Student: Which surface does this nanobody cover on its target, a bacterial protein containing a bifunctional deaminase-reductase C-terminal domain?

The target sequence: MGKVIFSISMSLDGFVAGPNDGPDNPLGDGGERLFHWYFSGDTEVRIPGAPLFKVSRESAELLQEAIRTMGAMVAGRRMFDIARAWGGNPPMSPCFVLTHNPPQEWVKEGSPFTFVTDGIESAIRQAKQAGGNKHVAIATASTMQQCLNAGLLDEIHINLVPVLLGGGVRLFDHLGTKPVELERTRVVEAPGVTHLTFRIVK

The starting nanobody: QVQLQESGGGLVQPGGSLRLSCAASGSTSSTEVYGWYRQAPGKQRELVAAINIRGDTEYADSVKGRFTISRDNAKNTVYLQMNSLKPEDTAVYYCTATLYNPLLAYWGQGTQVTVSS

This is the structural model for those sequences.
């Protein structure tokens, strides 16, 4: 069974999207700054569905490792809606979407999506089974928070961007009252971003 | 969100030309890369060409020298000029727009290109 891994770009002050994020403003106000590191180097990385992304050599090594090792994806309904189901082409297949109300146009034979209506534990169990020995990628902050609170999250990977957004979607919000211990297992300094890997200490 | 509408597909003889168009609307200011992918029956979807906001381009080896991607910022439209078409170019062609966050990519409905001898 693979690990459950969350990876995201985050501002120094803890935001993963700017204020006023939504379908018409998917990154939020100023949120594009969290992603400039994807275009600040000379090393091409073949991210599925994302051509012409050129990163630093240091960042490329981490991205290529992730592409090779992830075998399933879990996302929340909000990201699914903002991305308009990726037109049926999710960034990673199989893709599990946590929702109480499956959108019927995508509930069909051959769909790249499995809609999970009975909670985060079911979504993770199904994604692990589908991924085999590969890892499960958690795609959204809200899904990560649910995994963490349920004791299902194994690693947190932060692409820490040297920017203060001052508002927006806070990554580490709605946590329980007890501290969660982390072990820092990797630090990679790269132009425009510091890549941090933490293991959840259970 | 970015909405994408392709046009310009059709039936053409080998050696012929087609120009695909992709009209983009919605959150286009957040888009970093526009691309064209194709998928033939029974095959995996493959990148054909891409162009970023700085004008850099990328082409699949199989189409270099024959296909040209371009954009018209005033019309918010991306084009794929396809020359010297071959039967192996037969596929559904999809326009894509990828935002600064690579997990946010949008796809058009596709337009059929058929090259028959």
């Amino acid at each position: 069974m693979g690990k459950v891994i969350f990876s995201i770009s985050m501002s120094l002050d803890g935001f993963v999207a700017g204020p006023n994020d939504g379908p018409d403003n998917p990154l939020g106000d100023g949120g594009e700054r969290l992603f400039h590191w994807y275009f600040s180097g000379d090393t091409e990385v073949r991210i599925p569905g994302a051509p012409l992304f050129k990163v630093s050599r240091e960042s490329a090594e981490l991205l290529q490792e992730a592409i090779r090792t992830m075998g399933a994806m879990v996302a929340g309904r909000r990201m699914f809606d903002i991305a308009r189901a990726w037109g049926g082409n999710p960034p990673m297949s199989p893709c599990f979407v946590l929702t109480h109300n499956p959108p019927q146009e995508w509930v069909k034979e051959g769909s790249p999506f499995t809609f999970v209506t009975d909670g985060i534990e079911s979504a993770i169990r199904q994604a692990k089974q589908a991924g085999g020995n590969k890892h499960v990628a958690i795609a959204t902050a809200s899904t990560m928070q649910q995994c963490l609170n349920a004791g299902l999250l194994d690693e947190i990977h932060i692409n820490l961007v040297p920017v203060l957004l001052g508002g927006g979607v806070r990554l580490f919000d709605h946590l329980g009252t007890k501290p969660v211990e982390l072990e820092r297992t990797r630090v990679v300094e790269a132009p425009g971003v510091t890549h941090l890997t933490f293991r959840i200490v259970k | 969100q970015v909405q994408l509408q392709e046009s310009g597909g059709g039936l053409v003889q080998p050696g012929g030309s087609l120009r695909l168009s992709c009209a983009a609307s919605g959150s286009t200011s957040s888009t970093e890369v526009y691309g064209w992918y194709r998928q033939a029956p029974g095959k995996q979807r493959e990148l054909v060409a891409a162009i970023n906001i700085r004008g850099d381009t990328e082409y699949a080896d199989s189409v270099k020298g024959r296909f040209t991607i371009s954009r018209d910022n005033a019309k918010n439209t991306v084009y794929l000029q396809m020359n010297s078409l071959k039967p192996e170019d037969t596929a559904v062609y999809y326009c894509t727009a990828t935002l600064y966050n690579p997990l946010l990519a949008y796809w058009g409905q596709g337009t059929q290109v058929t090259v028959s001898s």

Tutor: It covers helices and loops, including an aromatic patch at target F35, Y38 and F39, the loop from G41 to K54, and the stretch from M79 to P91. Numbering is sequential along each chain, without an antibody scheme. All structures and binding effects here are computed, and none is measured.

Student: What does a step combining T98M and Y100H in the binder's CDR3 do?

Tutor: It ranks about level with the parent sequence, the best so far, which stays. Methionine reaches target F39 but loses threonine's hydrogen bond to the target G49 backbone. Histidine keeps only target E32, whereas tyrosine also touches L27, F35, H36 and F39. New backbone bonds from binder Y37 and R54 may compensate.

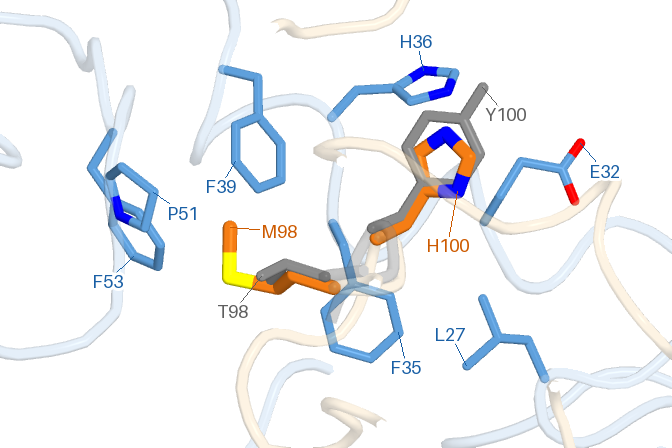
T98M and Y100H near target F35, F39 and F53, with old side chains gray, new ones orange and target residues blue. These views use one predicted model apiece and draw its polar contacts as dashes; the text follows the consensus of the predictions, so the two can differ.

Student: What about E58K in CDR2?

Tutor: It is predicted to bind more tightly and becomes the parent sequence. Glutamate pairs with target R46 but sits near the negative E44. Lysine reverses this, forming a salt bridge with E44 while lying near R46, and still touches target L52. Pairing with E44 appears to be the better arrangement.

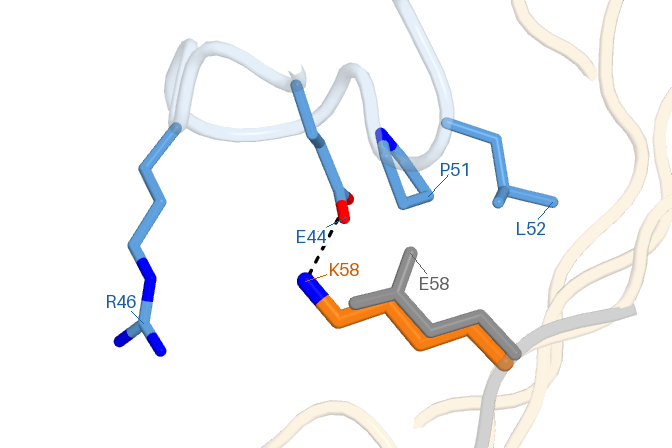
E58K with target E44, R46 and L52.

Student: And D56I, in the same loop?

Tutor: The predicted effect is neutral, so it is dropped. Aspartate only grazes target L52 and K54, and isoleucine only L52, so the greasier side chain finds little to bury.

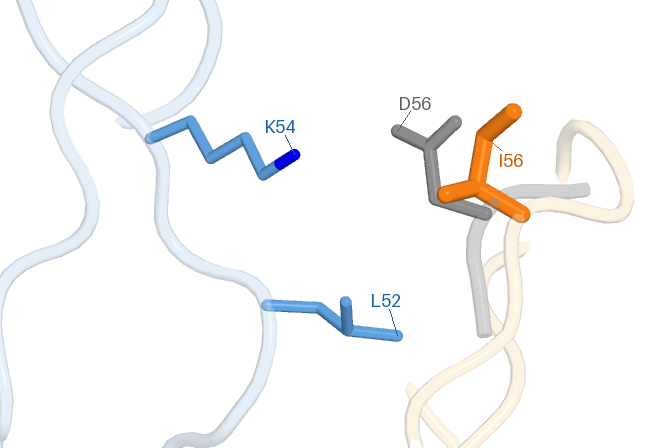
D56I with target L52 and K54.

Student: How do T98S and Y100F fare in CDR3?

Tutor: They rank worse and are discarded. Phenylalanine keeps tyrosine's partners, while serine retains target A50 but loses F53 and the G49 backbone bond. That suggests serine is the costlier change, though neither is tested alone.

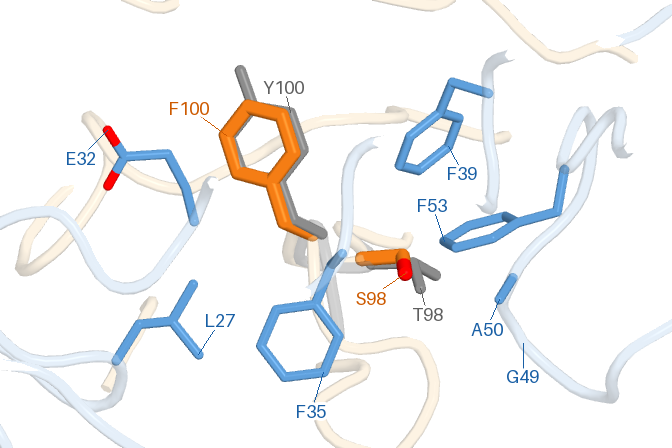
T98S and Y100F with target F35, F39, G49 and F53.

Student: What if CDR1 takes S30L and E32R?

Tutor: This is expected to be a stronger binder, and both changes carry forward. Serine barely reaches target L27, whereas leucine rests against P26 and L27, a suitably nonpolar surface. Arginine touches target F39 as glutamate does, and may better suit the acidic target E32 nearby. Their contributions cannot be separated.

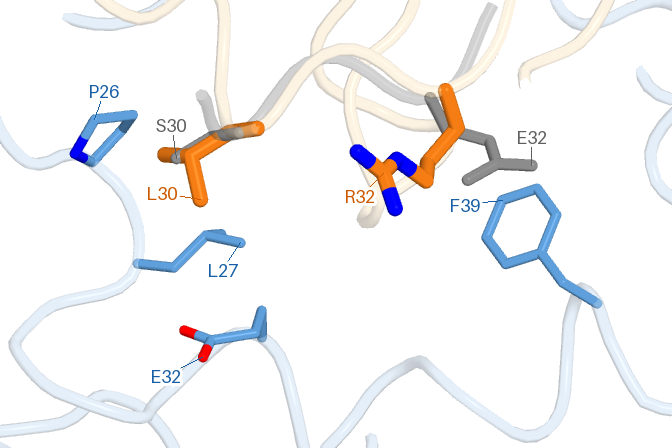
S30L and E32R with target P26, L27, E32 and F39.

Student: What comes of T31I in CDR1 with T57I in CDR2?

Tutor: The ranking hardly moves, and neither is kept. Binder position 31 has no lasting contact either way, and 57 only brushes target L52. Binder N52 and R54 gain polar contacts without evident benefit.

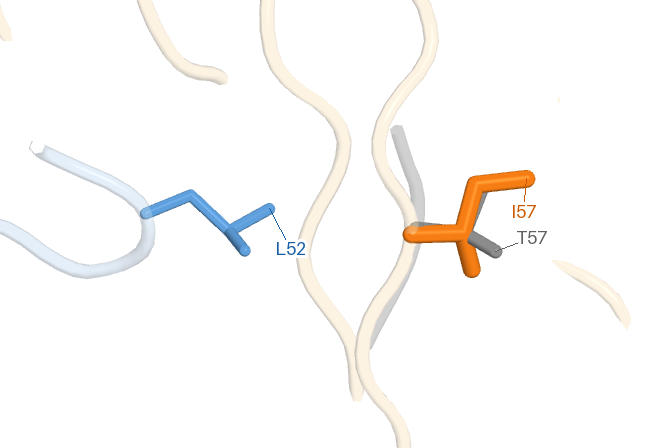
T57I with target L52.

Student: And V33W in CDR1?

Tutor: It is predicted to bind far more weakly and is rejected. Valine nestles against target P51, L52 and F53. Tryptophan reaches F39 but gives up P51 and F53, while binder A50 loses its hold on target P51 and L52. The large ring probably pries apart a close fit.

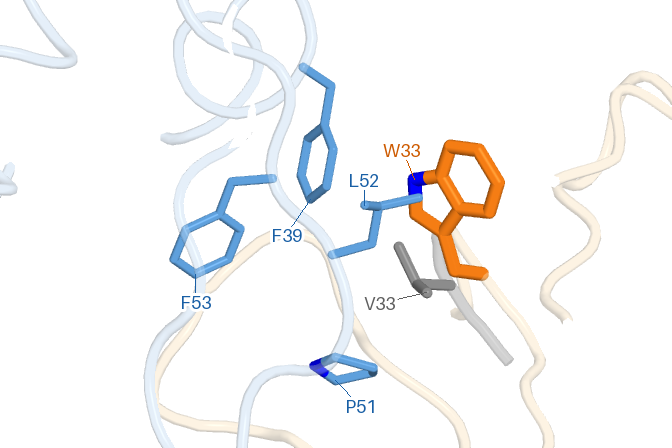
V33W with target F39, P51, L52 and F53.

Student: What happens with R54Y and K58H in CDR2?

Tutor: The predicted effect is negative, so the parent sequence stands. Tyrosine touches target F39 and removes a positive charge near target K54. Histidine contacts target R46 and L52 but lacks lysine's salt bridge to E44. Losing that bridge plausibly hurts, although R54Y may contribute.

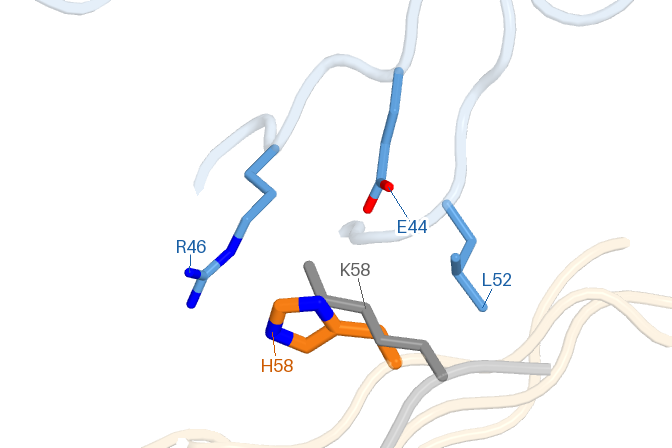
K58H with target E44, R46 and L52.

Student: What does T57I do alone?

Tutor: It ranks about the same and is left out. Like threonine, isoleucine merely skims target L52.

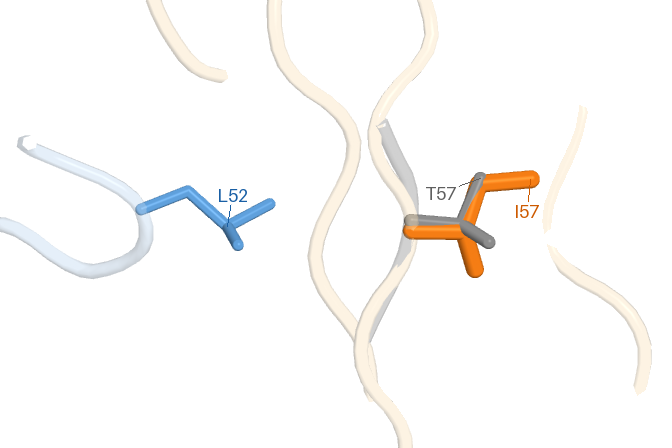
T57I beside target L52.

Student: How about I53V in CDR2 with A105Y in CDR3?

Tutor: The pair ranks higher and becomes the parent sequence. Binder position 53 makes no steady contact with either side chain. Alanine at 105 scarcely meets the target, whereas tyrosine lies against target G49, W86 and P91 and hydrogen-bonds to the N89 backbone. Binder R54 also gains a salt bridge to target D42. Filling the space at 105 seems the likeliest explanation, though that change is not isolated.

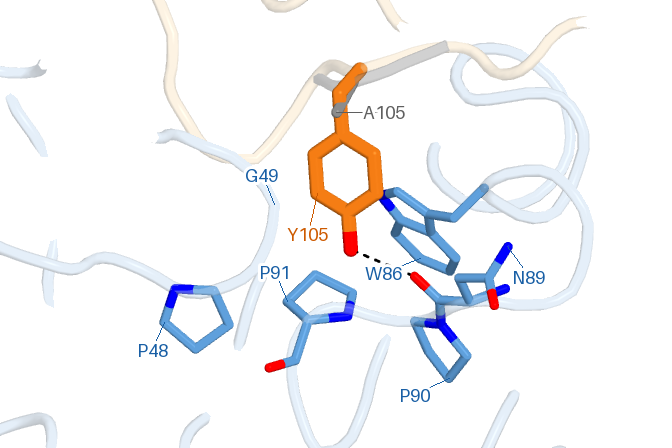
A105Y with target G49, W86, N89 and P91.

Student: And S27I in CDR1 with Y106H in CDR3?

Tutor: That is expected to be a weaker binder and is dropped. Isoleucine trades serine's bond to the target D24 backbone for contact with D24 and P26. Histidine stays against target A83 and R84 but loses tyrosine's bond to the I82 backbone. Binder Q1 also loses its backbone bonds to target P23 and D81, so this whole edge may loosen.

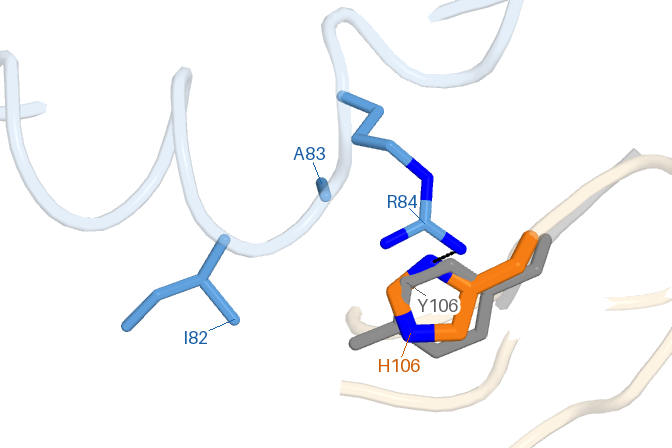
Y106H with target I82, A83 and R84.

Student: What about S27T alone?

Tutor: Predicted binding is essentially unchanged, so serine stays. Threonine also swaps the target D24 bond for contact with D24 and P26. That bond therefore looks replaceable, which casts some suspicion on Y106H in the previous step.

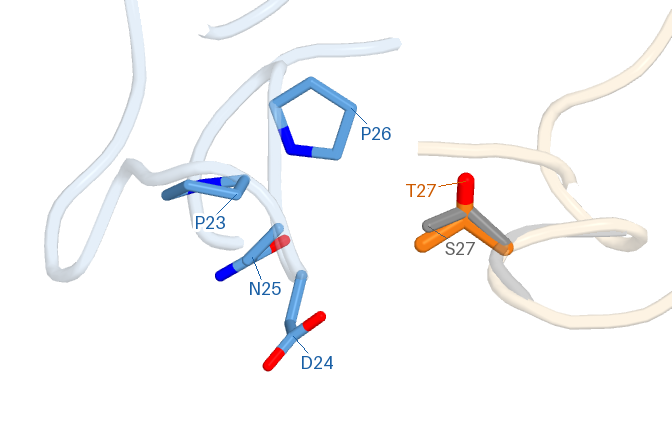
S27T with target D24 and P26.

Student: And Y100S in CDR3?

Tutor: It ranks level with the parent sequence and is not adopted. Serine keeps target F35 but loses L27, E32, H36 and F39. Binder V33 and R54 pick up contacts with F39, perhaps compensating. Despite its broad footprint, the ring appears dispensable.

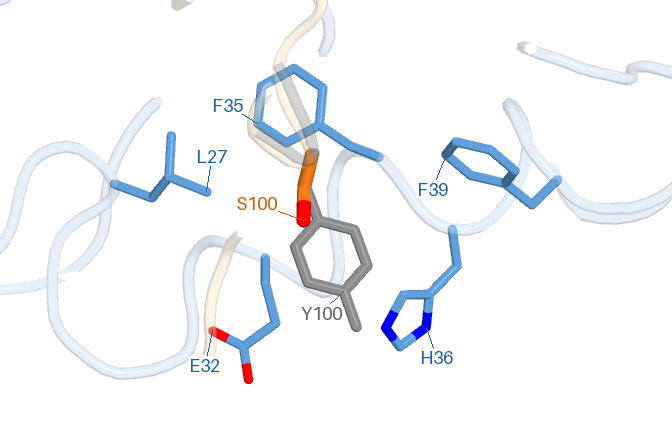
Y100S with target L27, E32, F35, H36 and F39.

Student: What do Y100R and L104I do in that loop?

Tutor: They rank lower, and neither is kept. Arginine retains only target E32 and F35, while isoleucine leaves leucine's partners, target P26 and A83, for M79. Since serine is tolerated at 100, losing the ring is an unlikely explanation alone. Arginine's charge or the altered shape at 104 could be responsible.

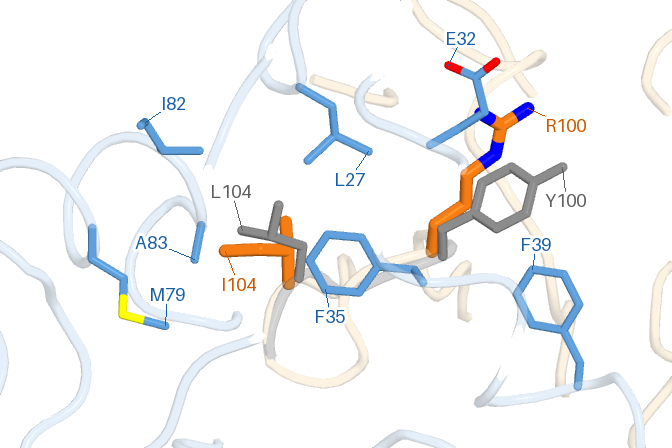
Y100R and L104I with target E32, F35, M79 and A83.

Student: What about L99I and N101P, also in CDR3?

Tutor: The predicted effect is strongly negative, so both are discarded. Isoleucine meets target L27, where leucine only grazes P26 and F53. Proline leaves asparagine's partner, target F35, for Y38, I47 and F53, which binder P102 touches in the parent sequence. Binder L30 loses target L27, and binder R45 and R54 lose polar links. Proline's rigid backbone may reshape the loop and shift the pose, though L99I could share the blame.

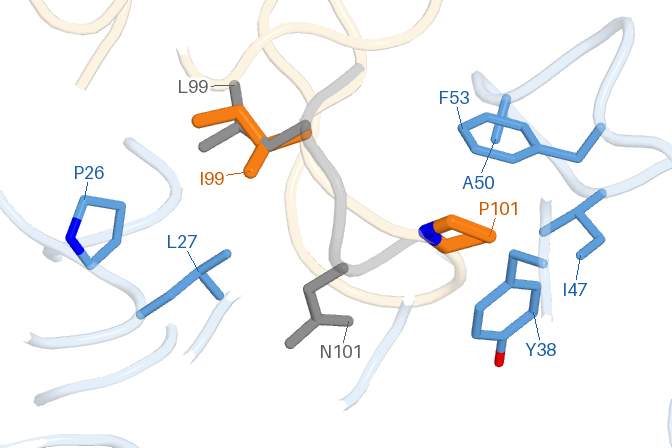
L99I and N101P with target L27, Y38, I47 and F53, the old binder laid onto the new pose.

Student: And Y105K?

Tutor: It is predicted to bind more weakly, so tyrosine stays. Lysine hydrogen-bonds to the target G49 backbone but abandons W86, P91 and the N89 bond. This supports the idea that a broad ring suits the site.

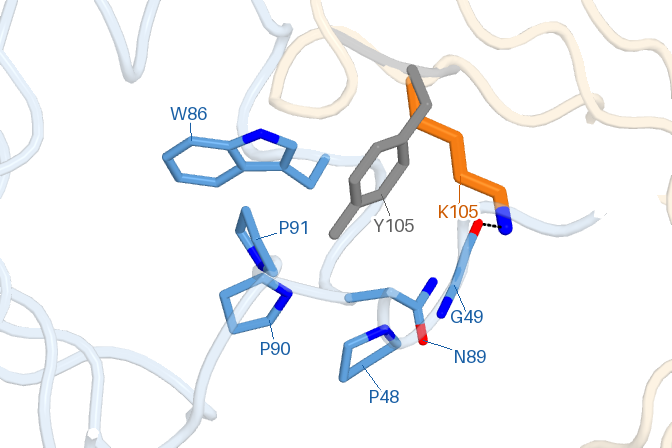
Y105K with target G49, W86, N89 and P91.

Student: Which design comes out best overall?

Tutor: The one carrying S30L, E32R, I53V, E58K and A105Y. It ranks far better than the start, with a confidently predicted interface.

Its sequence: QVQLQESGGGLVQPGGSLRLSCAASGSTSLTRVYGWYRQAPGKQRELVAAINVRGDTKYADSVKGRFTISRDNAKNTVYLQMNSLKPEDTAVYYCTATLYNPLLYYWGQGTQVTVSS

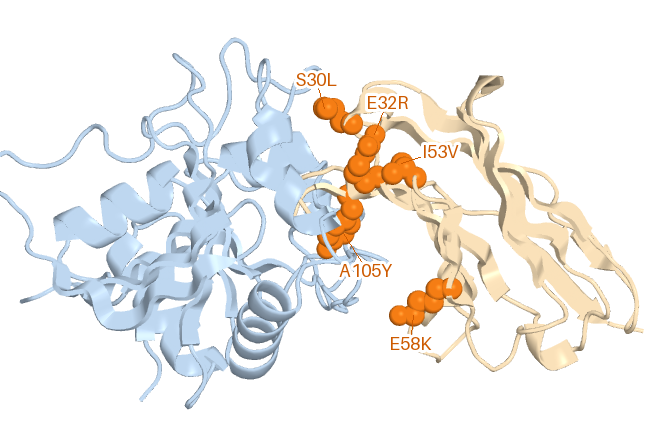
The final complex, with the target pale blue, the binder pale orange and side chains that differ from the start as orange spheres.

Student: So what does this target want from a binder?

Tutor: The predictions favor a compact nonpolar residue at binder 33 against target P51 to F53, lysine at 58 beside target E44, and tyrosine at 105 against target W86 and P91. They also favor leucine at 30, over target P26 and L27, together with arginine at 32. Less certainly, they support keeping binder T98, L104 and Y106, with Q1 holding the edge near target P23 and R84.

Binder positions 27 and 100 tolerate some substitution, and isoleucine at 31, 56 or 57 brings no predicted gain. The predictions argue against tryptophan at 33, lysine at 105, and the pairing of L99I with N101P, which seems to disturb how CDR3 sits on the target.